Target, a HEPN AbiU2-like domain-containing protein from Gammaproteobacteria: MAKHMLSGSNQKRYFARFYLEAIENMEHDESVINRKALLAAHRESCLFHLVGAYRCFIWEVANTYDEPYDGSTSLGEFLQQASDRGKSISELQRVYQLESNQGSWLNDMIRVWQQINQVNPQANSTPKEAVNLNAIEVRVMTDIDEFAQLHDWYNNLSNMIDEIRQLLSEW

Starting nanobody: QVQLQESGGGLVQPGGSLRLSCAASGDVFDIFAVGWYRQSPGKQRELVATIGSLGGAYHVYSVKGRFTISRENAKNAWYLQMNSLKPEDTGVYYCHASLYNLGSSWGQGTQVTVSS

Computed backbone of the complex, before any changes:
Amino acid sequence: MAKHMLSGSNQKRYFARFYLEAIENMEHDESVINRKALLAAHRESCLFHLVGAYRCFIWEVANTYDEPYDGSTSLGEFLQQASDRGKSISELQRVYQLESNQGSWLNDMIRVWQQINQVNPQANSTPKEAVNLNAIEVRVMTDIDEFAQLHDWYNNLSNMIDEIRQLLSEW
Amino acid sequence: QVQLQESGGGLVQPGGSLRLSCAASGDVFDIFAVGWYRQSPGKQRELVATIGSLGGAYHVYSVKGRFTISRENAKNAWYLQMNSLKPEDTGVYYCHASLYNLGSSWGQGTQVTVSS
């Protein structure tokens, strides 16, 4: 168990859990000033760490095959390049299929993260409204159950990481 | 280690009610959140409701207003009260615990069948 705290993927999952707890606390604390804006910021930070944990984990698996992945290319491009060097990373091929599958939890998580990180104001919101935290509506990841959505992504990511780590340790 | 035991499933008519229970044993203080999931025939397992360590309860759209997740700290137990049940609620319901040590635990599942 202690070795999980040293992994970059584990550290980022630990950070995501901190934000899940902070979100729950804040939703039940009516004394919090600018609660809507702070909840939105915490939800985005939680998602940032979930995606970070996913990316760190991809590197972890690739490194087991001596094929470092730094995220400069898409996972699909990386897997093709590894295949061209004679490496078949079956665990990441399955992850890539999942990421590419519309309707999967991983596809949804990455798509929402990409939408949040868009710099095109016409795609998401007006820049004026995004800047004023005191009086503006902040972007909401979902219309309901934002905690449930983040918690579900946290669980699915954790299950995937644990399954793949177990497979890698058995060989 | 955390072990989860579900109970309370069964056969019920549309419009009926069931209450699912999830009892935890072992390192129960390591549980930071509990979720109820369901797996309908031919579908992937999906989240139904989740409850955090402070008792914050959240439900997906399809069950909001009909299902209620709750917990009873004294018994290390979580519940899913299911009212106004529909045939599309049919499936195996699983309890899931998220742990502070980044681990998780699943129950064995309990069958819920809504049929006239």

The site is mostly helical. One stretch of the target presents Asn10, Arg13, Tyr14 and Arg17 to the nanobody's CDR3, then Glu21, Glu24 and Glu27 to its CDR loops. Another, from Phe147 to Asn159, meets both loops and framework. Numbering is sequential along each chain and follows no antibody scheme. Every structure and binding effect here comes from a prediction model's assessment of the interface, and none is measured.

## Candidate 1: Leu54Val + Leu102Trp

The binder's Leu54, in CDR2, rests against the target's Glu24 and Asn25, while Leu102, in CDR3, lies against Asn10, Arg13 and Tyr14. The pair ranks far worse than the starting design, and the model cannot place the nanobody reliably. Valine may be too short or tryptophan too bulky, but their effects cannot be separated.

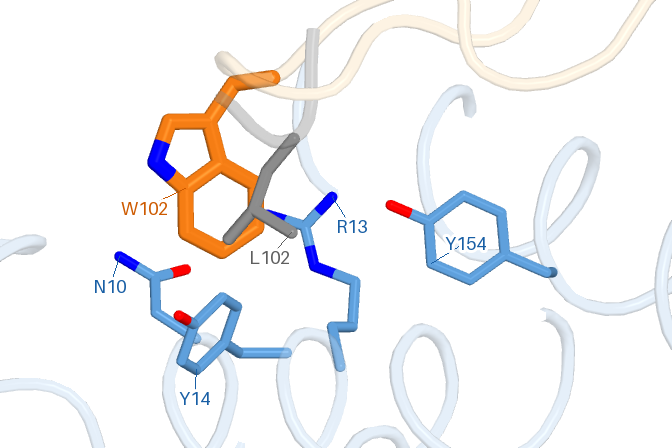
Leu102Trp near the target's Asn10, Arg13 and Tyr14, with the old side chain gray, the new one orange and target residues blue. Each close-up shows one of several predicted models, with close polar atoms joined by dashes; the discussion ignores those that don't recur across predictions.

## Candidate 2: Tyr58Asn + His96Ser

Tyr58 in CDR2 hydrogen-bonds to the target's Glu27 and covers Phe147 and Ala148, and His96 in CDR3 hydrogen-bonds to Asn155. Replacing both is predicted to be very harmful. No dependable complex emerges, perhaps because the smaller side chains fall short of these partners.

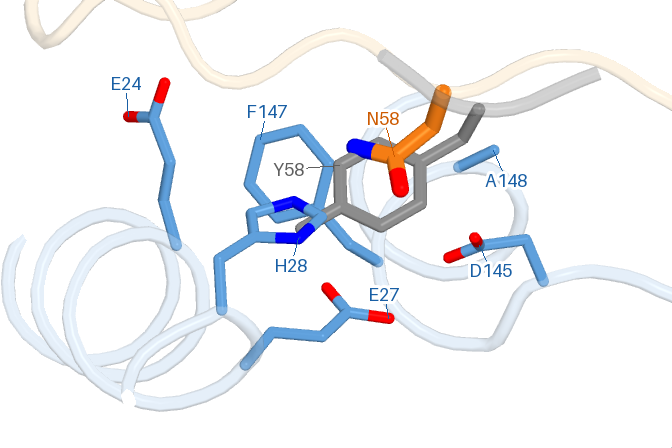
Tyr58Asn beside the target's Glu27, Phe147 and Ala148.

## Candidate 3: Ala33Ser

Ala33 in CDR1 sits against the target's His151. With serine, the nanobody is less likely to bind, by the model. Its placement becomes uncertain, so contacts cannot explain why one added hydroxyl matters here.

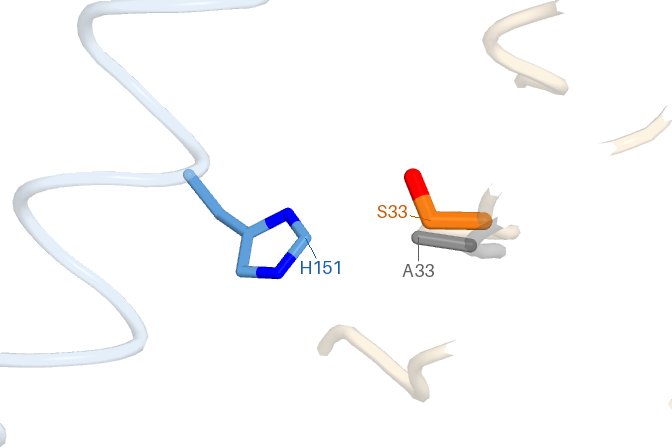
Ala33Ser next to the target's His151.

## Candidate 4: Ser104Gln

Ser104 in CDR3 only grazes the target's Asn159. Glutamine brings a predicted gain, and this candidate becomes the current lead. The longer side chain lies against Asn159 and hydrogen-bonds to it, which probably outweighs a lost contact between the binder's Tyr61 and the target's Ile144.

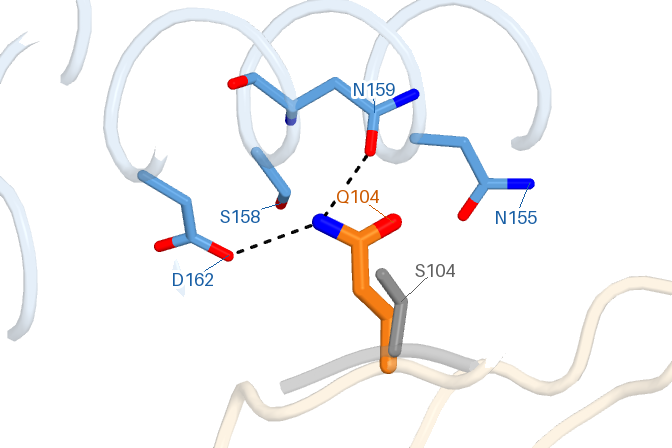
Ser104Gln with the target's Asn155, Ser158 and Asn159.

## Candidate 5: Tyr58Ile + Gln104Asn

In the current lead, Tyr58 bonds to the target's Glu27 and touches Asp145 and Phe147, while Gln104 bonds to Asn159. This candidate is expected to be a much weaker binder, and its position is unresolved. Isoleucine cannot make tyrosine's hydrogen bond and asparagine has less reach than glutamine, so either could be responsible.

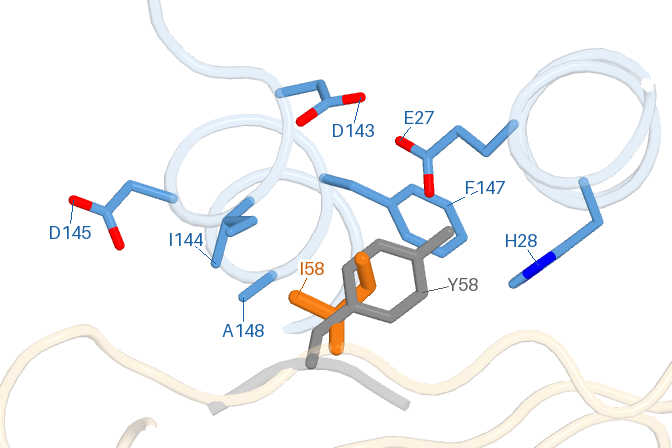
Tyr58Ile among the target's Glu27, Asp145 and Phe147.

## Candidate 6: Leu102Phe

Leu102 nestles against the target's Asn10, Arg13 and Tyr14. Phenylalanine there is a large predicted loss, leaving no trustworthy arrangement of the two proteins. Since it is also hydrophobic, the likely problem is the size or shape of its rigid ring.

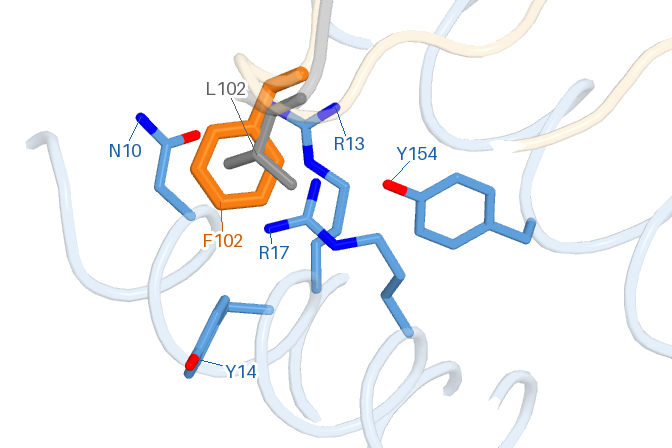
Leu102Phe facing the target's Asn10, Arg13 and Tyr14.

## Candidate 7: Tyr100Phe

Tyr100 in CDR3 lies along the target's Arg17, bonds to it through the backbone, and also hydrogen-bonds to Glu21. The phenylalanine version ranks far worse and cannot be placed with confidence. Only the hydroxyl is removed, which suggests that a polar tip matters near Glu21.

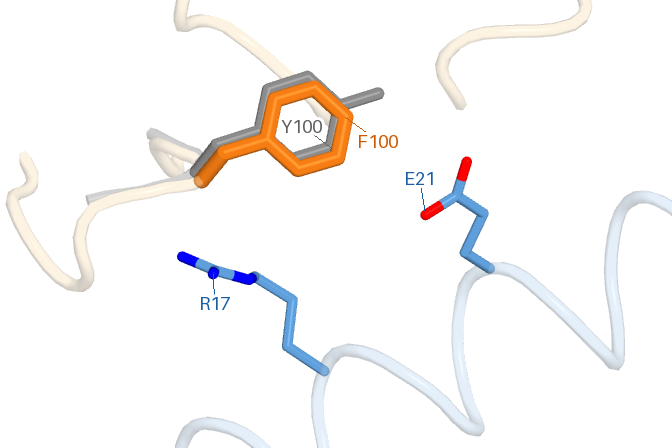
Tyr100Phe near the target's Arg17 and Glu21.

## Candidate 8: Leu102Ser

Serine replaces the leucine that contacts the target's Asn10, Arg13 and Tyr14. By the model, binding becomes much less likely, with no settled position for the nanobody. Serine probably leaves this patch uncovered. Taken with the aromatic variants, this points to a preference for a medium-sized aliphatic side chain.

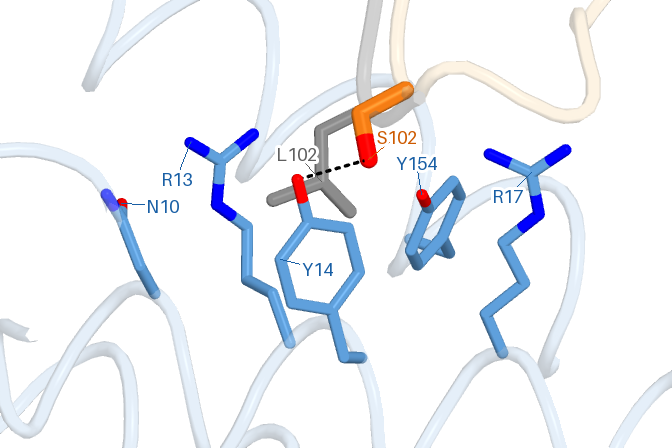
Leu102Ser opposite the target's Asn10, Arg13 and Tyr14.

## Candidate 9: Gly52His

Gly52 in CDR2 makes only a glancing contact with the target's Glu24. Histidine is predicted to be very harmful and yields no reliable complex. Its ring may crowd the neighboring loop residues, whose backbone grips Glu24, or the loop may need glycine's flexibility.

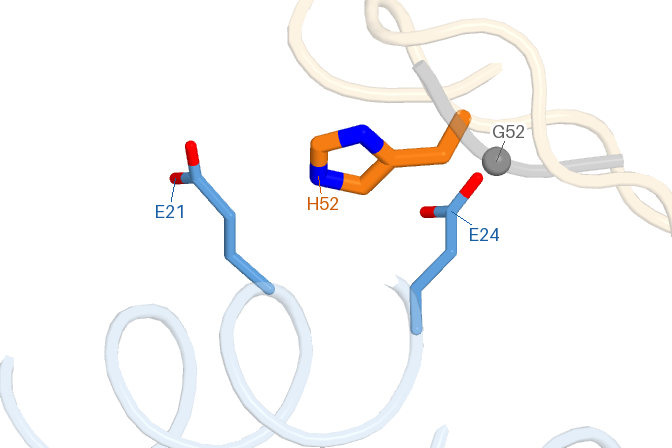
Gly52His close to the target's Glu21 and Glu24.

## Candidate 10: Thr50Ala

Thr50 in CDR2 touches the target's Phe147 and Ala148 and hydrogen-bonds to His151. Alanine is expected to make a far weaker binder. The model is unsure where this candidate sits, plausibly because both a hydroxyl and some space-filling bulk are gone.

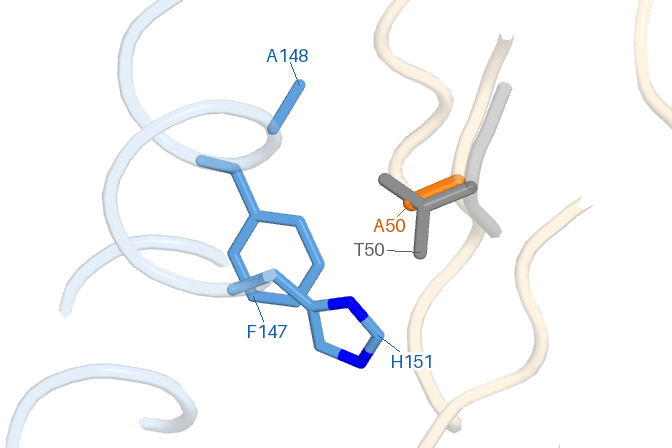
Thr50Ala with the target's Phe147, Ala148 and His151.

## Candidate 11: Ala33Ser + Tyr100Arg

Ala33 contacts the target's His151, and Tyr100 engages Arg17 and Glu21. Together the substitutions give a large predicted gain, and both join Gln104 in the current lead.

Ser33 only brushes His151. Arg100 keeps the backbone bond to Arg17 but gives up the bond to Glu21, which the binder's Ser53 now engages. The backbone of Leu99 also bonds to Arg17, while Thr50 and Ser98 lose their hydrogen bonds to the target.

Arginine's charge may suit the acidic surroundings, although no salt bridge appears. Ala33Ser ranks worse alone on the starting design, but Tyr100Arg is never tested alone, so the gain belongs to the pair.

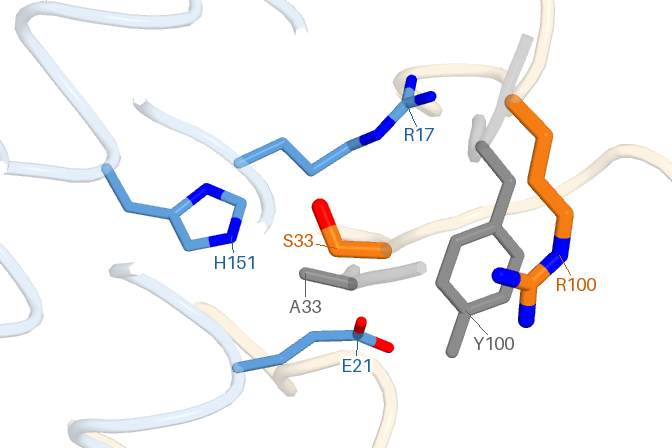
Tyr100Arg and Ala33Ser with the target's Arg17, Glu21 and His151.

## Candidate 12: Gly56Tyr

Gly56 in CDR2 bonds to the target's Glu24 through its backbone. With tyrosine the design ranks better and becomes the current lead. The bond survives, and the ring settles against Glu24 and His28, probably helping by covering more surface. The binder's Tyr58 also gains contact with Glu24, and Tyr61 with Asp145.

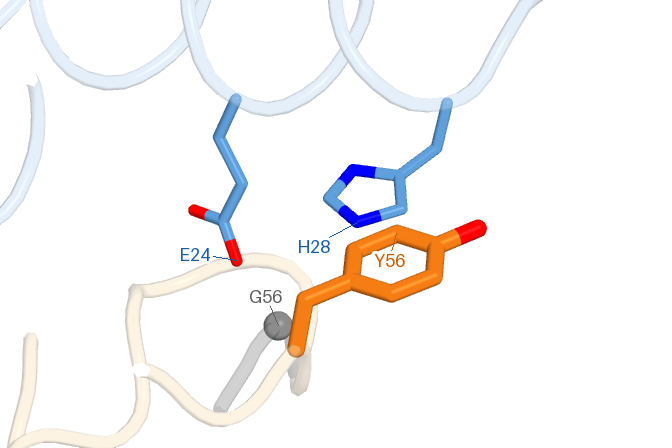
Gly56Tyr beside the target's Glu24 and His28.

## Candidate 13: Gly55Ser

Gly55 also makes a backbone hydrogen bond to the target's Glu24. Serine here causes a large predicted loss. That bond remains and some contacts form elsewhere, but the binder loses bonds from Ser33 to His151 and from Ser53 to Glu21, along with Tyr58's contact with Glu24. The turn may depend on a backbone shape that glycine adopts most easily.

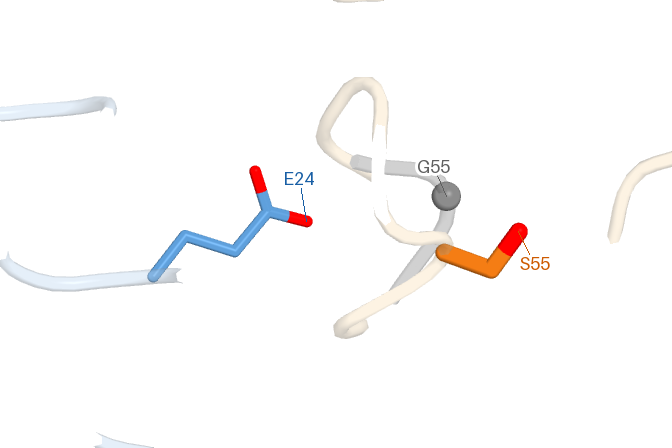
Gly55Ser next to the target's Glu24.

## Candidate 14: Ser98Ile

Ser98 in CDR3 now lightly touches the target's His151, Tyr154 and Asn155. Isoleucine makes the nanobody less likely to bind, by the model. It presses against these residues, while the binder's Tyr61 loses contact with Asp145. A bulky nonpolar group may suit this fairly polar spot poorly, despite the closer packing.

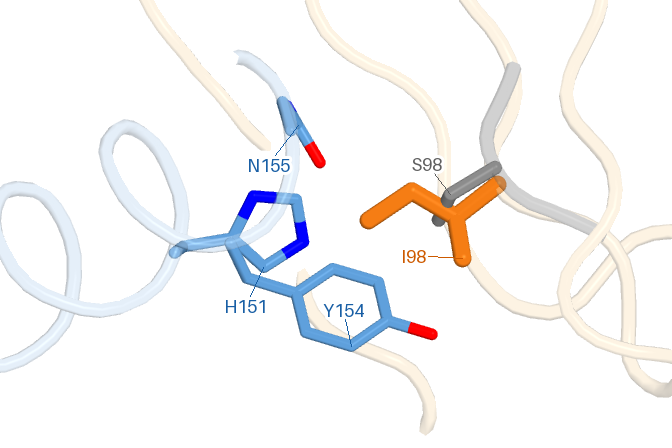
Ser98Ile among the target's His151, Tyr154 and Asn155.

## Candidate 15: Arg100Ile

Arg100 holds the target's Arg17 through a backbone bond. Isoleucine ranks far worse, and the complex becomes uncertain. It could in principle make the same bond, so the side chain seems to matter too. Like phenylalanine, it lacks the polar end that tyrosine and arginine share.

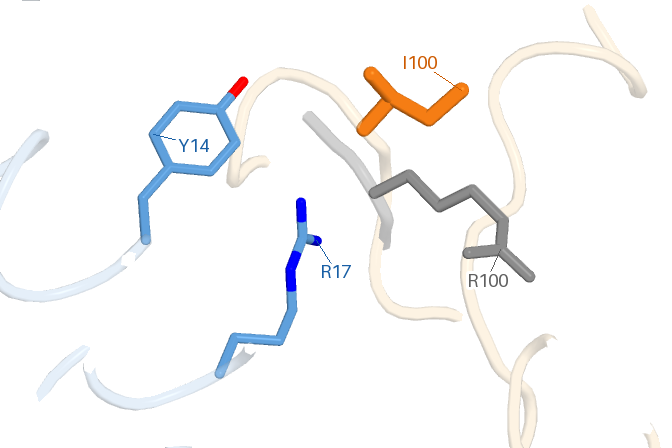
Arg100Ile near the target's Tyr14 and Arg17.

## Candidate 16: Ser53Arg

Ser53 in CDR2 hydrogen-bonds to the target's Glu21 and, through its backbone, to Glu24. The arginine version is expected to be a weaker binder. It forms a salt bridge with Glu21, keeps the Glu24 bond and gains some contacts elsewhere. However, the binder's Tyr58 parts from Glu24 and Leu102 loses a backbone bond to Arg13, so accommodating the long side chain may cost more than the charge pair returns.

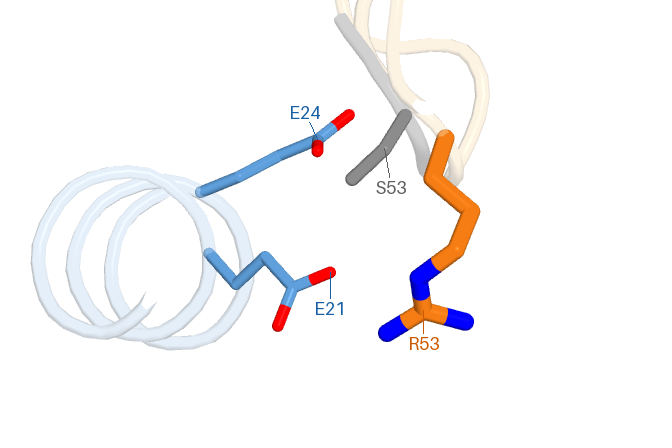
Ser53Arg with the target's Glu21 and Glu24.

## Candidate 17: Ser98Ala

Ser98 sits loosely by the target's His151, Tyr154 and Asn155. Alanine is predicted to be harmless, ranking about level, and the current lead stays. It just skims Tyr154 and Asn155. Given the isoleucine result, small size appears to matter more here than the hydroxyl.

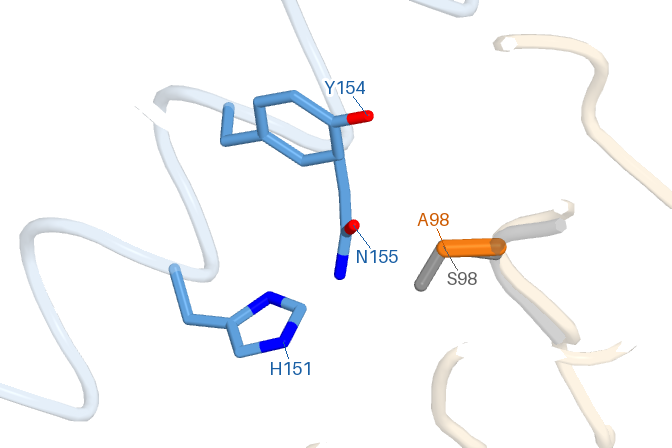
Ser98Ala near the target's His151, Tyr154 and Asn155.

## The best design and what the target wants

The best design is candidate 12, carrying Ala33Ser + Gly56Tyr + Tyr100Arg + Ser104Gln. It ranks far better than the start and has a confidently predicted interface.

Final sequence: QVQLQESGGGLVQPGGSLRLSCAASGDVFDIFSVGWYRQSPGKQRELVATIGSLGYAYHVYSVKGRFTISRENAKNAWYLQMNSLKPEDTGVYYCHASLRNLGQSWGQGTQVTVSS

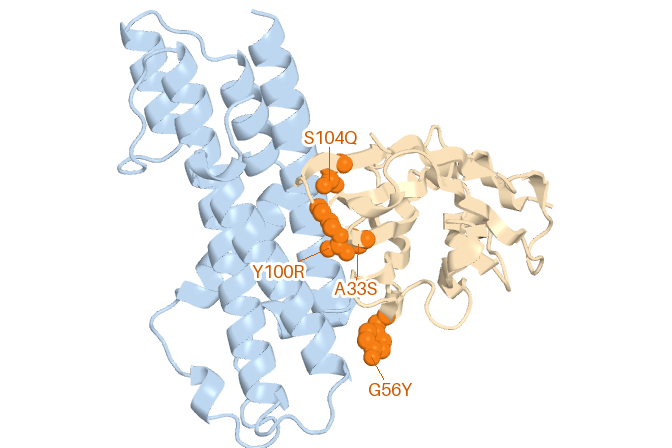
The whole final complex, with the target pale blue, the binder pale orange and side chains that differ from the start as orange spheres.

The predictions favor a CDR2 whose backbone, from position 53 to 56, hydrogen-bonds to the target's Glu24. They prefer glycine at binder positions 52 and 55, serine at 53 to meet Glu21, threonine at 50, and tyrosine at 56 to cover Glu24 and His28. Tyr58, which bridges Glu27 and Phe147, looks worth keeping, though it is only ever changed in pairs.

In CDR3, the model favors a small residue at 98, leucine at 102 against the target's Asn10, Arg13 and Tyr14, and glutamine at 104 to reach Ser158 and Asn159. Position 100 appears to need a long, polar-tipped side chain. The best tested is arginine, accompanied by Ser33 in CDR1, which finally bonds to His151. The untested framework contributes too, with Tyr37 bonding to the target's Asp152 and Asn155, Tyr61 to Asp143, and Trp106 to Asn159.

The predictions argue against aromatic or tiny residues at binder position 102, nonpolar ones at 100, and added bulk at 52, 53, 55 or 98. Even a new salt bridge or closer packing can accompany a predicted loss when contacts elsewhere give way.